# Fitting a minibinder to a DUF1642 protein, swap by swap

How do you cover a greasy patch of protein when acidic groups lie all around it? Nonpolar side chains favor being buried, while carboxylates give up their water reluctantly unless a polar partner takes its place. Our target, a bacterial DUF1642 domain-containing protein, poses this problem at a site that combines aromatic residues on a helix, aliphatic residues on strands, and a scattering of glutamates and aspartates.

Target sequence: MTAQIREKLIYNGEEYYMATEPLQPYLEEKKIVFDYLSTACWRGYVGEWVVEDNKLYLINLEANILREKQESSKEYETVGLEYLFPNEKKVFAKWFTGVISIPYGKMLRYIHSDYASIYEKELYLEFVSGILVSSHEKDNNKEDLEEHSFVDFWKDFLDEKNMRKD

Starting binder, 85 residues: GLSRKEARKLMVEAIKIMIKYSDDPEFVMNVNADLAKYLYDRLVKKKESLTKKEVVDEMIEKVEKHAKDEKAAENIKKDLRKLLN

Folding the sequences together gives this model.
């Protein structure tokens, strides 16, 4: 699996890049699939996000769709936020319950797969129905085994994949 | 005892109940933080199993501990107790 492009999240006045895809549950519910953009963006879209007043918002989207042009001819088209949310500039992500993982700082180990690269720090933001309800940070430069064990438990316990219906 | 999946669902339900009655994000975050530490201690450190009642009782205790709005707290506790039915 190729390493994937991370989406921008503005949080507490800082720019972060997420290892989580918060739009994906919405797209799955609506049965919307964007077309492949590159080997680094198999999901076919890149969003930009902000946390304001403890709410998660989608504020920009670039997505690729495949349109049938004529006589079985097909052409790719780039669409924006309005494609999914007409007349909205800032979309409250009420569909999202789960954890956003944010690796940041110095990259310690590159792994050419999805979001697997290891960074100095990892910020975890828990959302329920789009509302920020907890945050935790893990410092991979420290050998605090108890803190790491707690953060790993908490992350796995509330991971968005574990919140999906079987 | 509760599975991890069942405990996760219970926690999400509890947070939704708190958000329903409270506009105070610090209250919600403090209760959630205490509950996460409680679950970690019991499930990971002590390797215990938990009943639904034990978890809901702890939720009620943490709501009482952090509440600033007694009306909201009473509504939250009432709805939390319904999770046992």
């Amino acid at each position: 699996m190729t390493a994937q492009i991370r989406e921008k999240l503005i949080y507490n006045g800082e720019e972060y890049y997420m290892a989580t895809e918060p739009l994906q549950p919405y797209l799955e519910e609506k049965k919307i699939v964007f077309d492949y953009l590159s080997t680094a963006c198999w999901r076919g879209y890149v969003g930009e996000w902000v946390v304001e007043d403890n709410k998660l918002y989608l504020i920009n989207l670039e997505a690729n769709i495949l349109r049938e042009k004529q006589e079985s001819s097909k052409e790719y088209e780039t669409v924006g936020l309005e494609y999914l949310f007409p007349n909205e500039k800032k979309v409250f992500a009420k569909w999202f319950t789960g954890v956003i993982s944010i690796p940041y700082g110095k990259m310690l180990r590159y792994i050419h797969s999805d979001y697997a690269s290891i960074y100095e720090k990892e910020l975890y933001l828990e959302f329920v129905s789009g509302i920020l309800v907890s945050s935790h940070e893990k410092d991979n430069n420290k050998e605090d085994l108890e803190e790491h064990s707690f953060v790993d438990f908490w992350k796995d316990f509330l991971d968005e994949k574990n919140m999906r219906k079987d | 005892g509760l599975s991890r999946k069942e405990a996760r669902k219970l926690m999400v339900e509890a947070i939704k109940i708190m958000i329903k009655y409270s506009d105070d994000p610090e209250f919600v975050m403090n209760v959630n933080a205490d509950l996460a530490k409680y679950l970690y201690d019991r499930l990971v450190k002590k390797k215990e199993s938990l009943t639904k009642k034990e978890v809901v009782d702890e939720m009620i205790e943490k709501v009482e501990k952090h509440a600033k709005d007694e009306k909201a707290a009473e509504n939250i506790k009432k709805d939390l107790r319904k999770l046992l039915n």

All structures and outcomes here are computed, so experiments might tell a different story.

At the start, the binder's first helix lies against target Phe157, Val128 and Ile131, among others. Its second helix runs from target Asn54, past Val133, to Phe150 and Phe153. Each step makes one or more swaps in the binder and compares the result with the reference, the best design so far.

## Step 1: Tyr40Val/Val44Arg

The pair Tyr40Val/Val44Arg greatly weakens predicted affinity for the target. In the reference, binder Tyr40 hydrogen-bonds to target Glu146 and Ser149 and rests against Phe150 and Phe153, while binder Val44 also touches that last ring. The variant has no reliable modelled placement. Losing a broad ring and putting a charge beside a greasy surface could both hurt, but their effects cannot be separated. The starting design remains the reference.

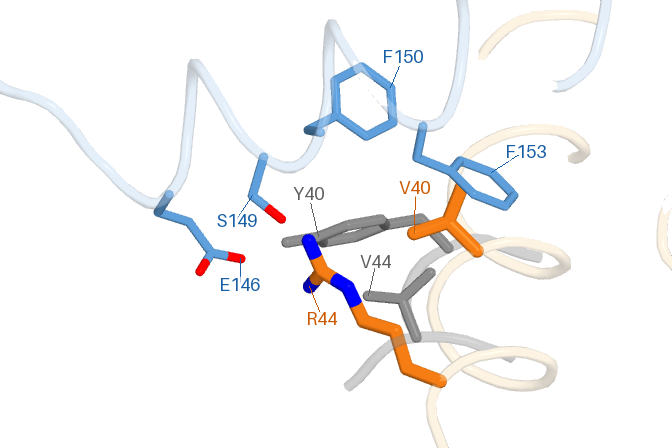
Tyr40Val/Val44Arg laid onto the reference pose near target Glu146, Ser149, Phe150 and Phe153, with old side chains in gray, new ones in orange and target residues in blue. Throughout, dashed lines are the polar contacts of just the one model drawn; only those that persist from model to model count as bonds in the text.

## Step 2: Tyr40Phe

When Tyr40Phe is introduced into the reference, predicted binding holds about steady. Without the hydroxyl, the hydrogen bonds to target Glu146 and Ser149 disappear, but the ring still meets Ser149, Phe150 and Phe153. Binder Lys5 also loses its salt bridge to target Asp166. This suggests that the ring matters more than those polar links. The reference keeps tyrosine.

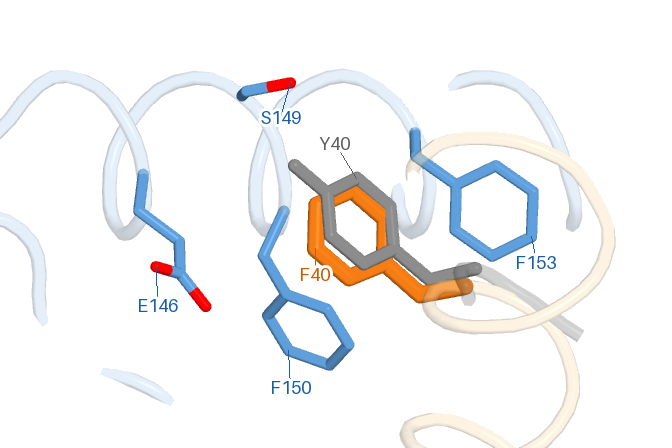
Tyr40Phe beside target Glu146, Ser149, Phe150 and Phe153.

## Step 3: Pro25Met

The change is Pro25Met, and the binder's modelled hold becomes much tighter. Near the beginning of the second helix, proline touches target Asn54, whereas methionine reaches target Ile131 on a strand. A longer, flexible nonpolar side chain plausibly covers that hydrophobic spot better. The gain comes even though binder Lys5 loses its salt bridge to target Asp166 and binder Val28 eases away from target Val133. This variant becomes the reference.

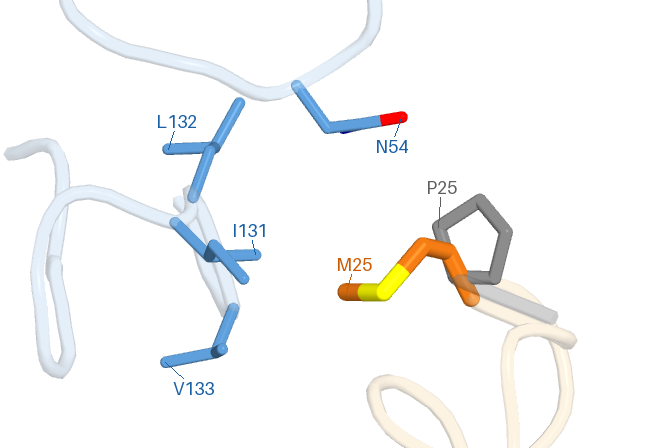
Pro25Met with target Asn54, Ile131, Leu132 and Val133.

## Step 4: Val28Ala

Val28Ala sharply weakens computed affinity. Binder Val28, on the second helix, only grazes target Val133, and alanine makes no lasting contact at all. So faint a contact hardly explains so large a loss, though valine might help support the binder's neighboring side chains. Valine stays.

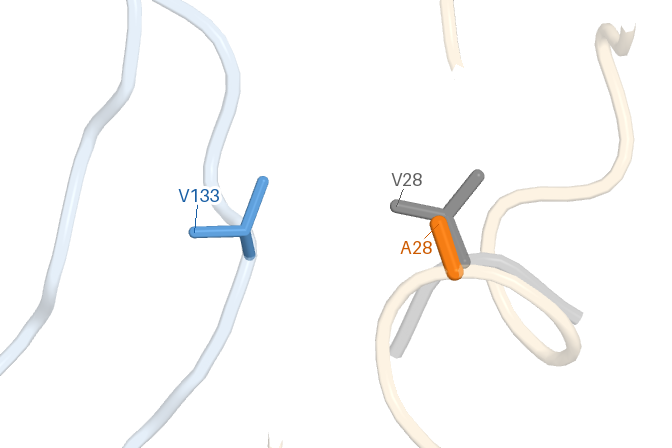
Val28Ala opposite target Val133.

## Step 5: Leu39Ala

With Leu39Ala in the reference, predicted binding is essentially unchanged. Leucine on the second helix spans target Phe153 and Phe157, while alanine reaches only Phe153. The missing contact seems dispensable, perhaps because the binder's first helix also covers target Phe157. The swap is not carried forward.

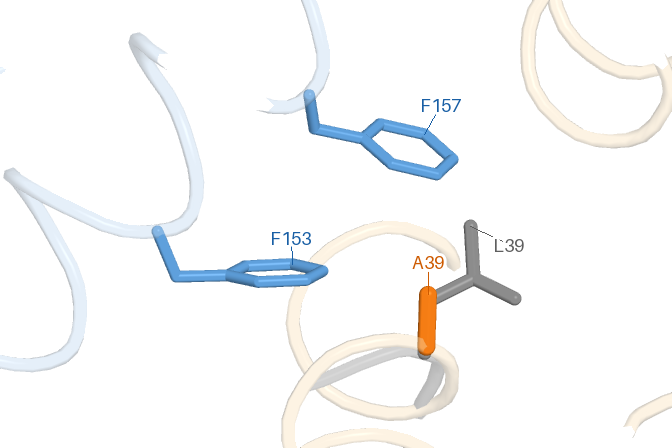
Leu39Ala facing target Phe153 and Phe157.

## Step 6: Arg4Lys

The swap is Arg4Lys, and the expected hold is neither tighter nor looser. Early in the first helix, arginine leans on target Phe153. Lysine instead touches target Phe157 and forms a salt bridge with Asp156. Both side chains offer a positive charge on a hydrocarbon stalk, and the trade appears even. The reference retains arginine.

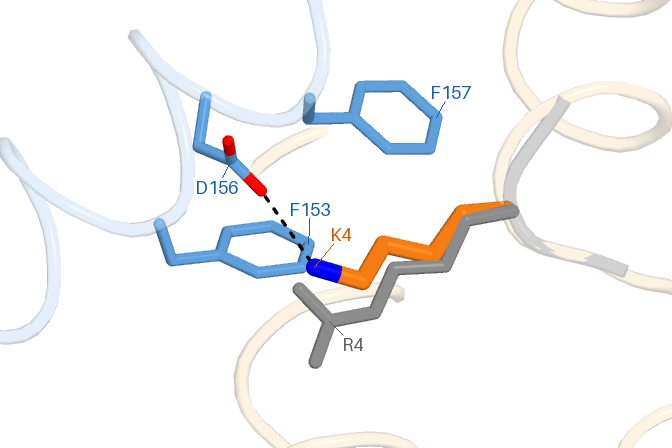
Arg4Lys near target Phe153, Asp156 and Phe157.

## Step 7: Ala7Arg/Val12Ala

Together, Ala7Arg/Val12Ala weaken predicted affinity. Both sit on the first helix. Binder position 7 touches target Phe157 before and after, while position 12 gives up packing against target Thr97 and merely brushes Val128. Binder Arg4 gains packing and a backbone hydrogen bond with target Asp156, evidently without making up the difference. Either the bulky new charge or the smaller side chain could be responsible, and both swaps are dropped.

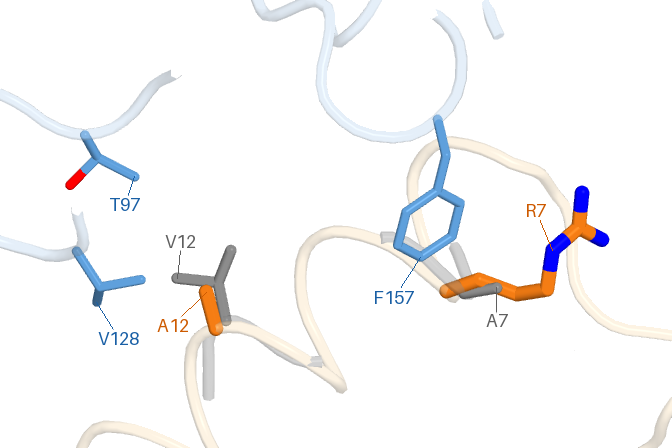
Ala7Arg/Val12Ala with target Thr97, Val128 and Phe157.

## Step 8: Tyr40His

When Tyr40His enters the reference, modelled binding declines steeply. Tyrosine's fit against target Glu146, Ser149, Phe150 and Phe153 gives way to a complex too uncertain to read contacts from. Histidine is aromatic, but it is smaller and more polar than tyrosine or phenylalanine, which probably makes it a poor partner for the target's rings. The reference stands.

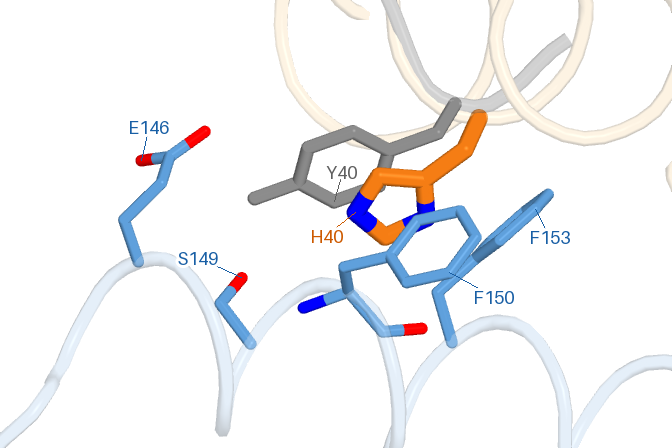
Tyr40His overlaid on the reference pose, beside target Glu146, Ser149, Phe150 and Phe153.

## Step 9: Met25Glu

Here the change is Met25Glu, and the predicted hold is far looser. Methionine lies against target Ile131, whereas the glutamate variant finds no dependable docking position. The side chains are similar in length, so the likely trouble is a carboxylate facing a nonpolar surface on an already acidic target. Methionine is retained.

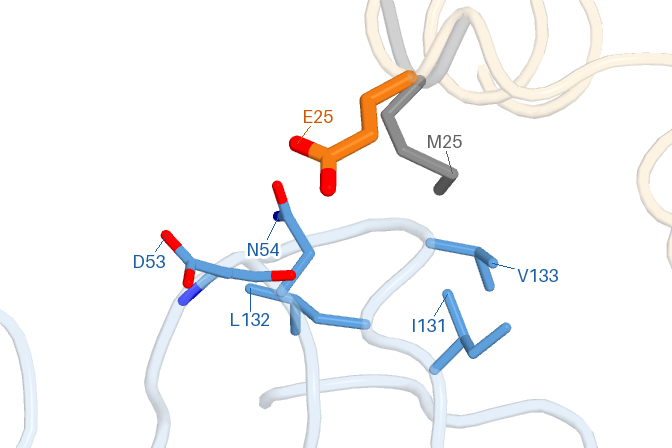
Met25Glu laid onto the reference pose, with target Asp53, Asn54, Ile131, Leu132 and Val133.

## Step 10: Asn32Gln

Asn32Gln greatly reduces predicted affinity. From the second helix, binder Asn32 hydrogen-bonds to target Glu126 and to the backbone of target Val133. With glutamine, the binder can no longer be placed with confidence. Hydrogen bonds depend on distance and angle, so an extra methylene may push the same amide out of register. Asparagine stays.

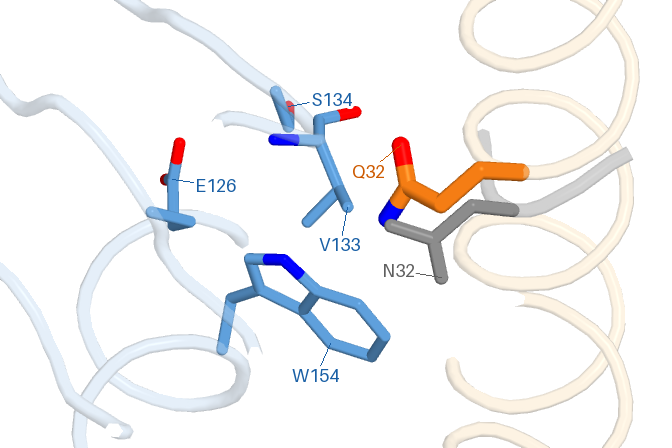
Asn32Gln among target Glu126, Val133, Ser134 and Trp154.

## Step 11: Leu35Met

When Leu35Met is introduced, computed binding improves. Neither side chain at this second-helix position makes sustained contact with the target, so the contacts do not explain the gain. A change in the binder's internal packing is one possibility. Met35 joins Met25 in the new reference.

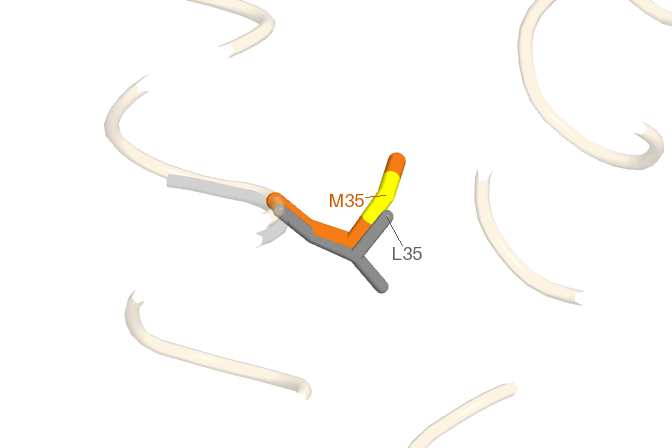
Leu35Met, with no target residue near enough to be drawn.

## Step 12: Tyr40Met

The swap is Tyr40Met, and the modelled grip is much looser. Methionine still touches target Ser149, Phe150 and Phe153, but the hydrogen bonds and the contact with target Glu146 are gone. Binder Leu43 also loses touch with target Phe153, while binder Lys5 picks up target Met163. Since phenylalanine is tolerated without those hydrogen bonds in step 2, the missing flat ring is the likelier cause. The swap is set aside.

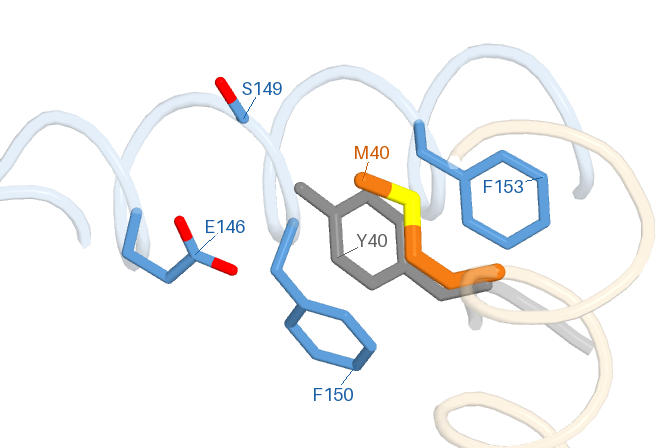
Tyr40Met next to target Glu146, Ser149, Phe150 and Phe153.

## Step 13: Asp34Glu

Asp34Glu leaves predicted affinity about as it is. This second-helix position has no persistent target contact with either residue, and the swap preserves the negative charge, so little changes from the target's side. The reference keeps aspartate.

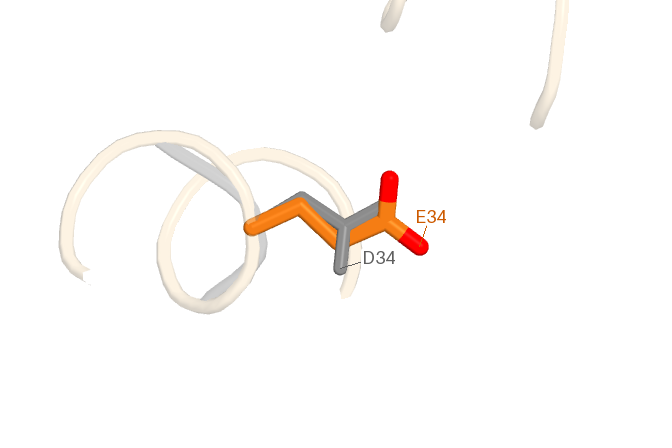
Asp34Glu, with no target residue within drawing distance.

## Step 14: Arg8Ile

Once Arg8Ile is placed in the reference, expected binding falls sharply. Arginine on the first helix packs against target Phe157 and Leu158 and forms a salt bridge with Glu160. Isoleucine touches target Phe157 and Met163 but cannot pair with an acid.

The effects also spread. Binder Asn32 and Tyr40 lose their hydrogen bonds to target Glu126 and Glu146, respectively, and binder Ala7 leaves target Phe157. New packing of binder Val12 against target Met163 and binder Ala36 against target Trp154 does not compensate. Arginine may help seat the whole binder, and it stays.

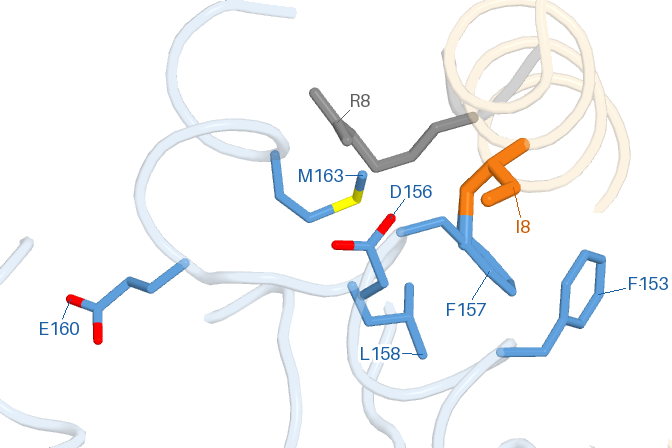
Arg8Ile amid target Phe157, Leu158, Glu160 and Met163.

## Step 15: Lys37Arg/Glu58Lys

The change is Lys37Arg/Glu58Lys, and the predicted hold is tighter. On the second helix, binder Arg37 keeps lysine's contact with target Phe150 and adds a salt bridge to Glu147. Binder position 58, on the third helix, makes no steady target contact either way, although its charge reversal could suit an acidic partner from a distance. The salt bridge is the most visible explanation, but neither swap is tested alone. Both enter the reference.

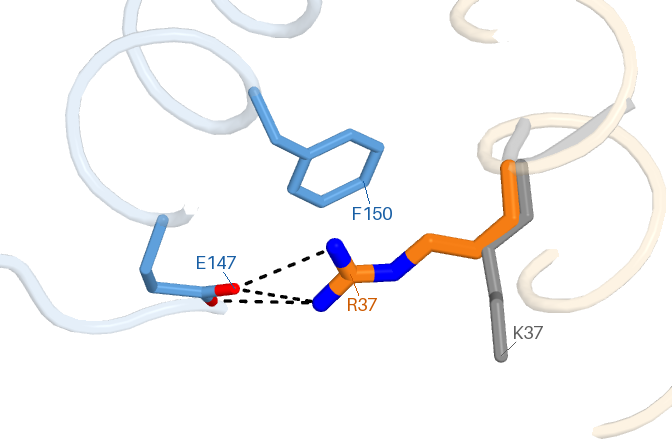
Lys37Arg beside target Glu147 and Phe150.

## Step 16: Met25Ile/Tyr40Lys

Met25Ile/Tyr40Lys severely weakens computed affinity. In the reference, binder Met25 touches target Asn54 and Ile131, and binder Tyr40 covers target Phe150 and Phe153. The variant yields no trustworthy bound arrangement. Losing the ring fits the earlier results at position 40, and branched isoleucine may lack methionine's reach, but the share of each is unknown. Neither is kept.

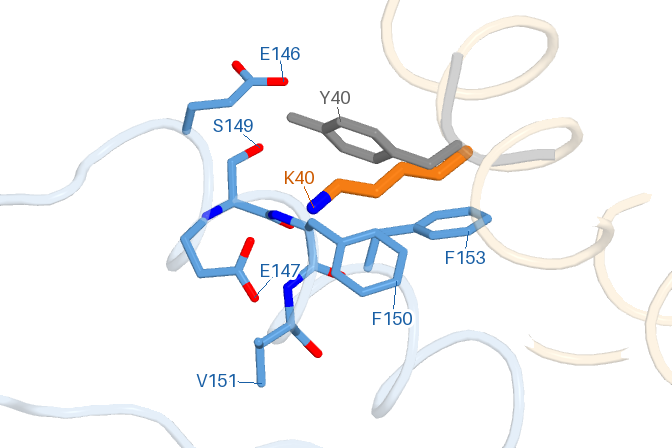
Tyr40Lys overlaid on the reference pose, near target Glu146, Glu147, Ser149, Phe150 and Phe153.

## Step 17: Val12Ile/Tyr40Phe

When Val12Ile/Tyr40Phe is introduced, predicted binding stays roughly level. Binder Val12 rests on target Thr97, whereas isoleucine only skims Thr97 and Val128. Binder Phe40 gives up tyrosine's hydrogen bonds but preserves its packing against target Glu146, Ser149, Phe150 and Phe153. This agrees with step 2, although the paired swaps could offset each other. The reference is unchanged.

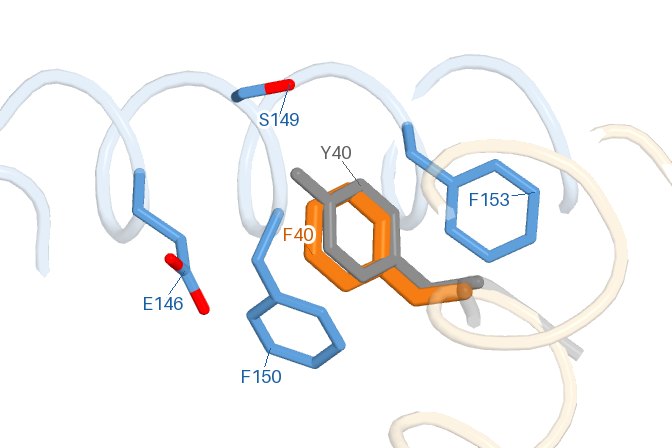
Tyr40Phe with target Glu146, Ser149, Phe150 and Phe153.

## The final design and what this target wants

The best design overall is the one from step 15, carrying Pro25Met/Leu35Met/Lys37Arg/Glu58Lys. It is predicted to bind far better than the start, with a confidently modelled interface.

Final sequence: GLSRKEARKLMVEAIKIMIKYSDDMEFVMNVNADMARYLYDRLVKKKESLTKKEVVDKMIEKVEKHAKDEKAAENIKKDLRKLLN

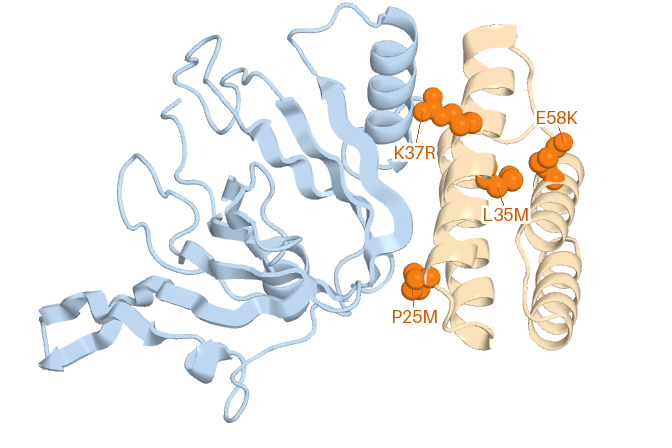
The whole final complex, with the target in pale blue, the binder in pale orange and side chains that differ from the start as orange spheres.

Against the target's aromatic helix, the predictions favor tyrosine or phenylalanine at binder position 40, where the six-membered ring appears to matter more than the hydroxyl. Along the target's strands, they favor a long nonpolar methionine at binder position 25, valine over alanine at 28, and the short amide of asparagine at 32.

Where the target's rings border its acids, arginine can serve both. It is favored at binder position 8, and at 37 when accompanied by Lys58. Methionine at binder position 35 also helps, for reasons the contacts do not reveal, while positions 4, 34 and 39 tolerate the swaps tried.

The predictions argue against histidine or a ringless side chain at binder position 40, an acid at 25, a longer amide at 32, and trading away the charge at 8. In these models, the target wants its greasy surfaces covered by side chains of the right shape, with well-placed polar partners for the acids around them.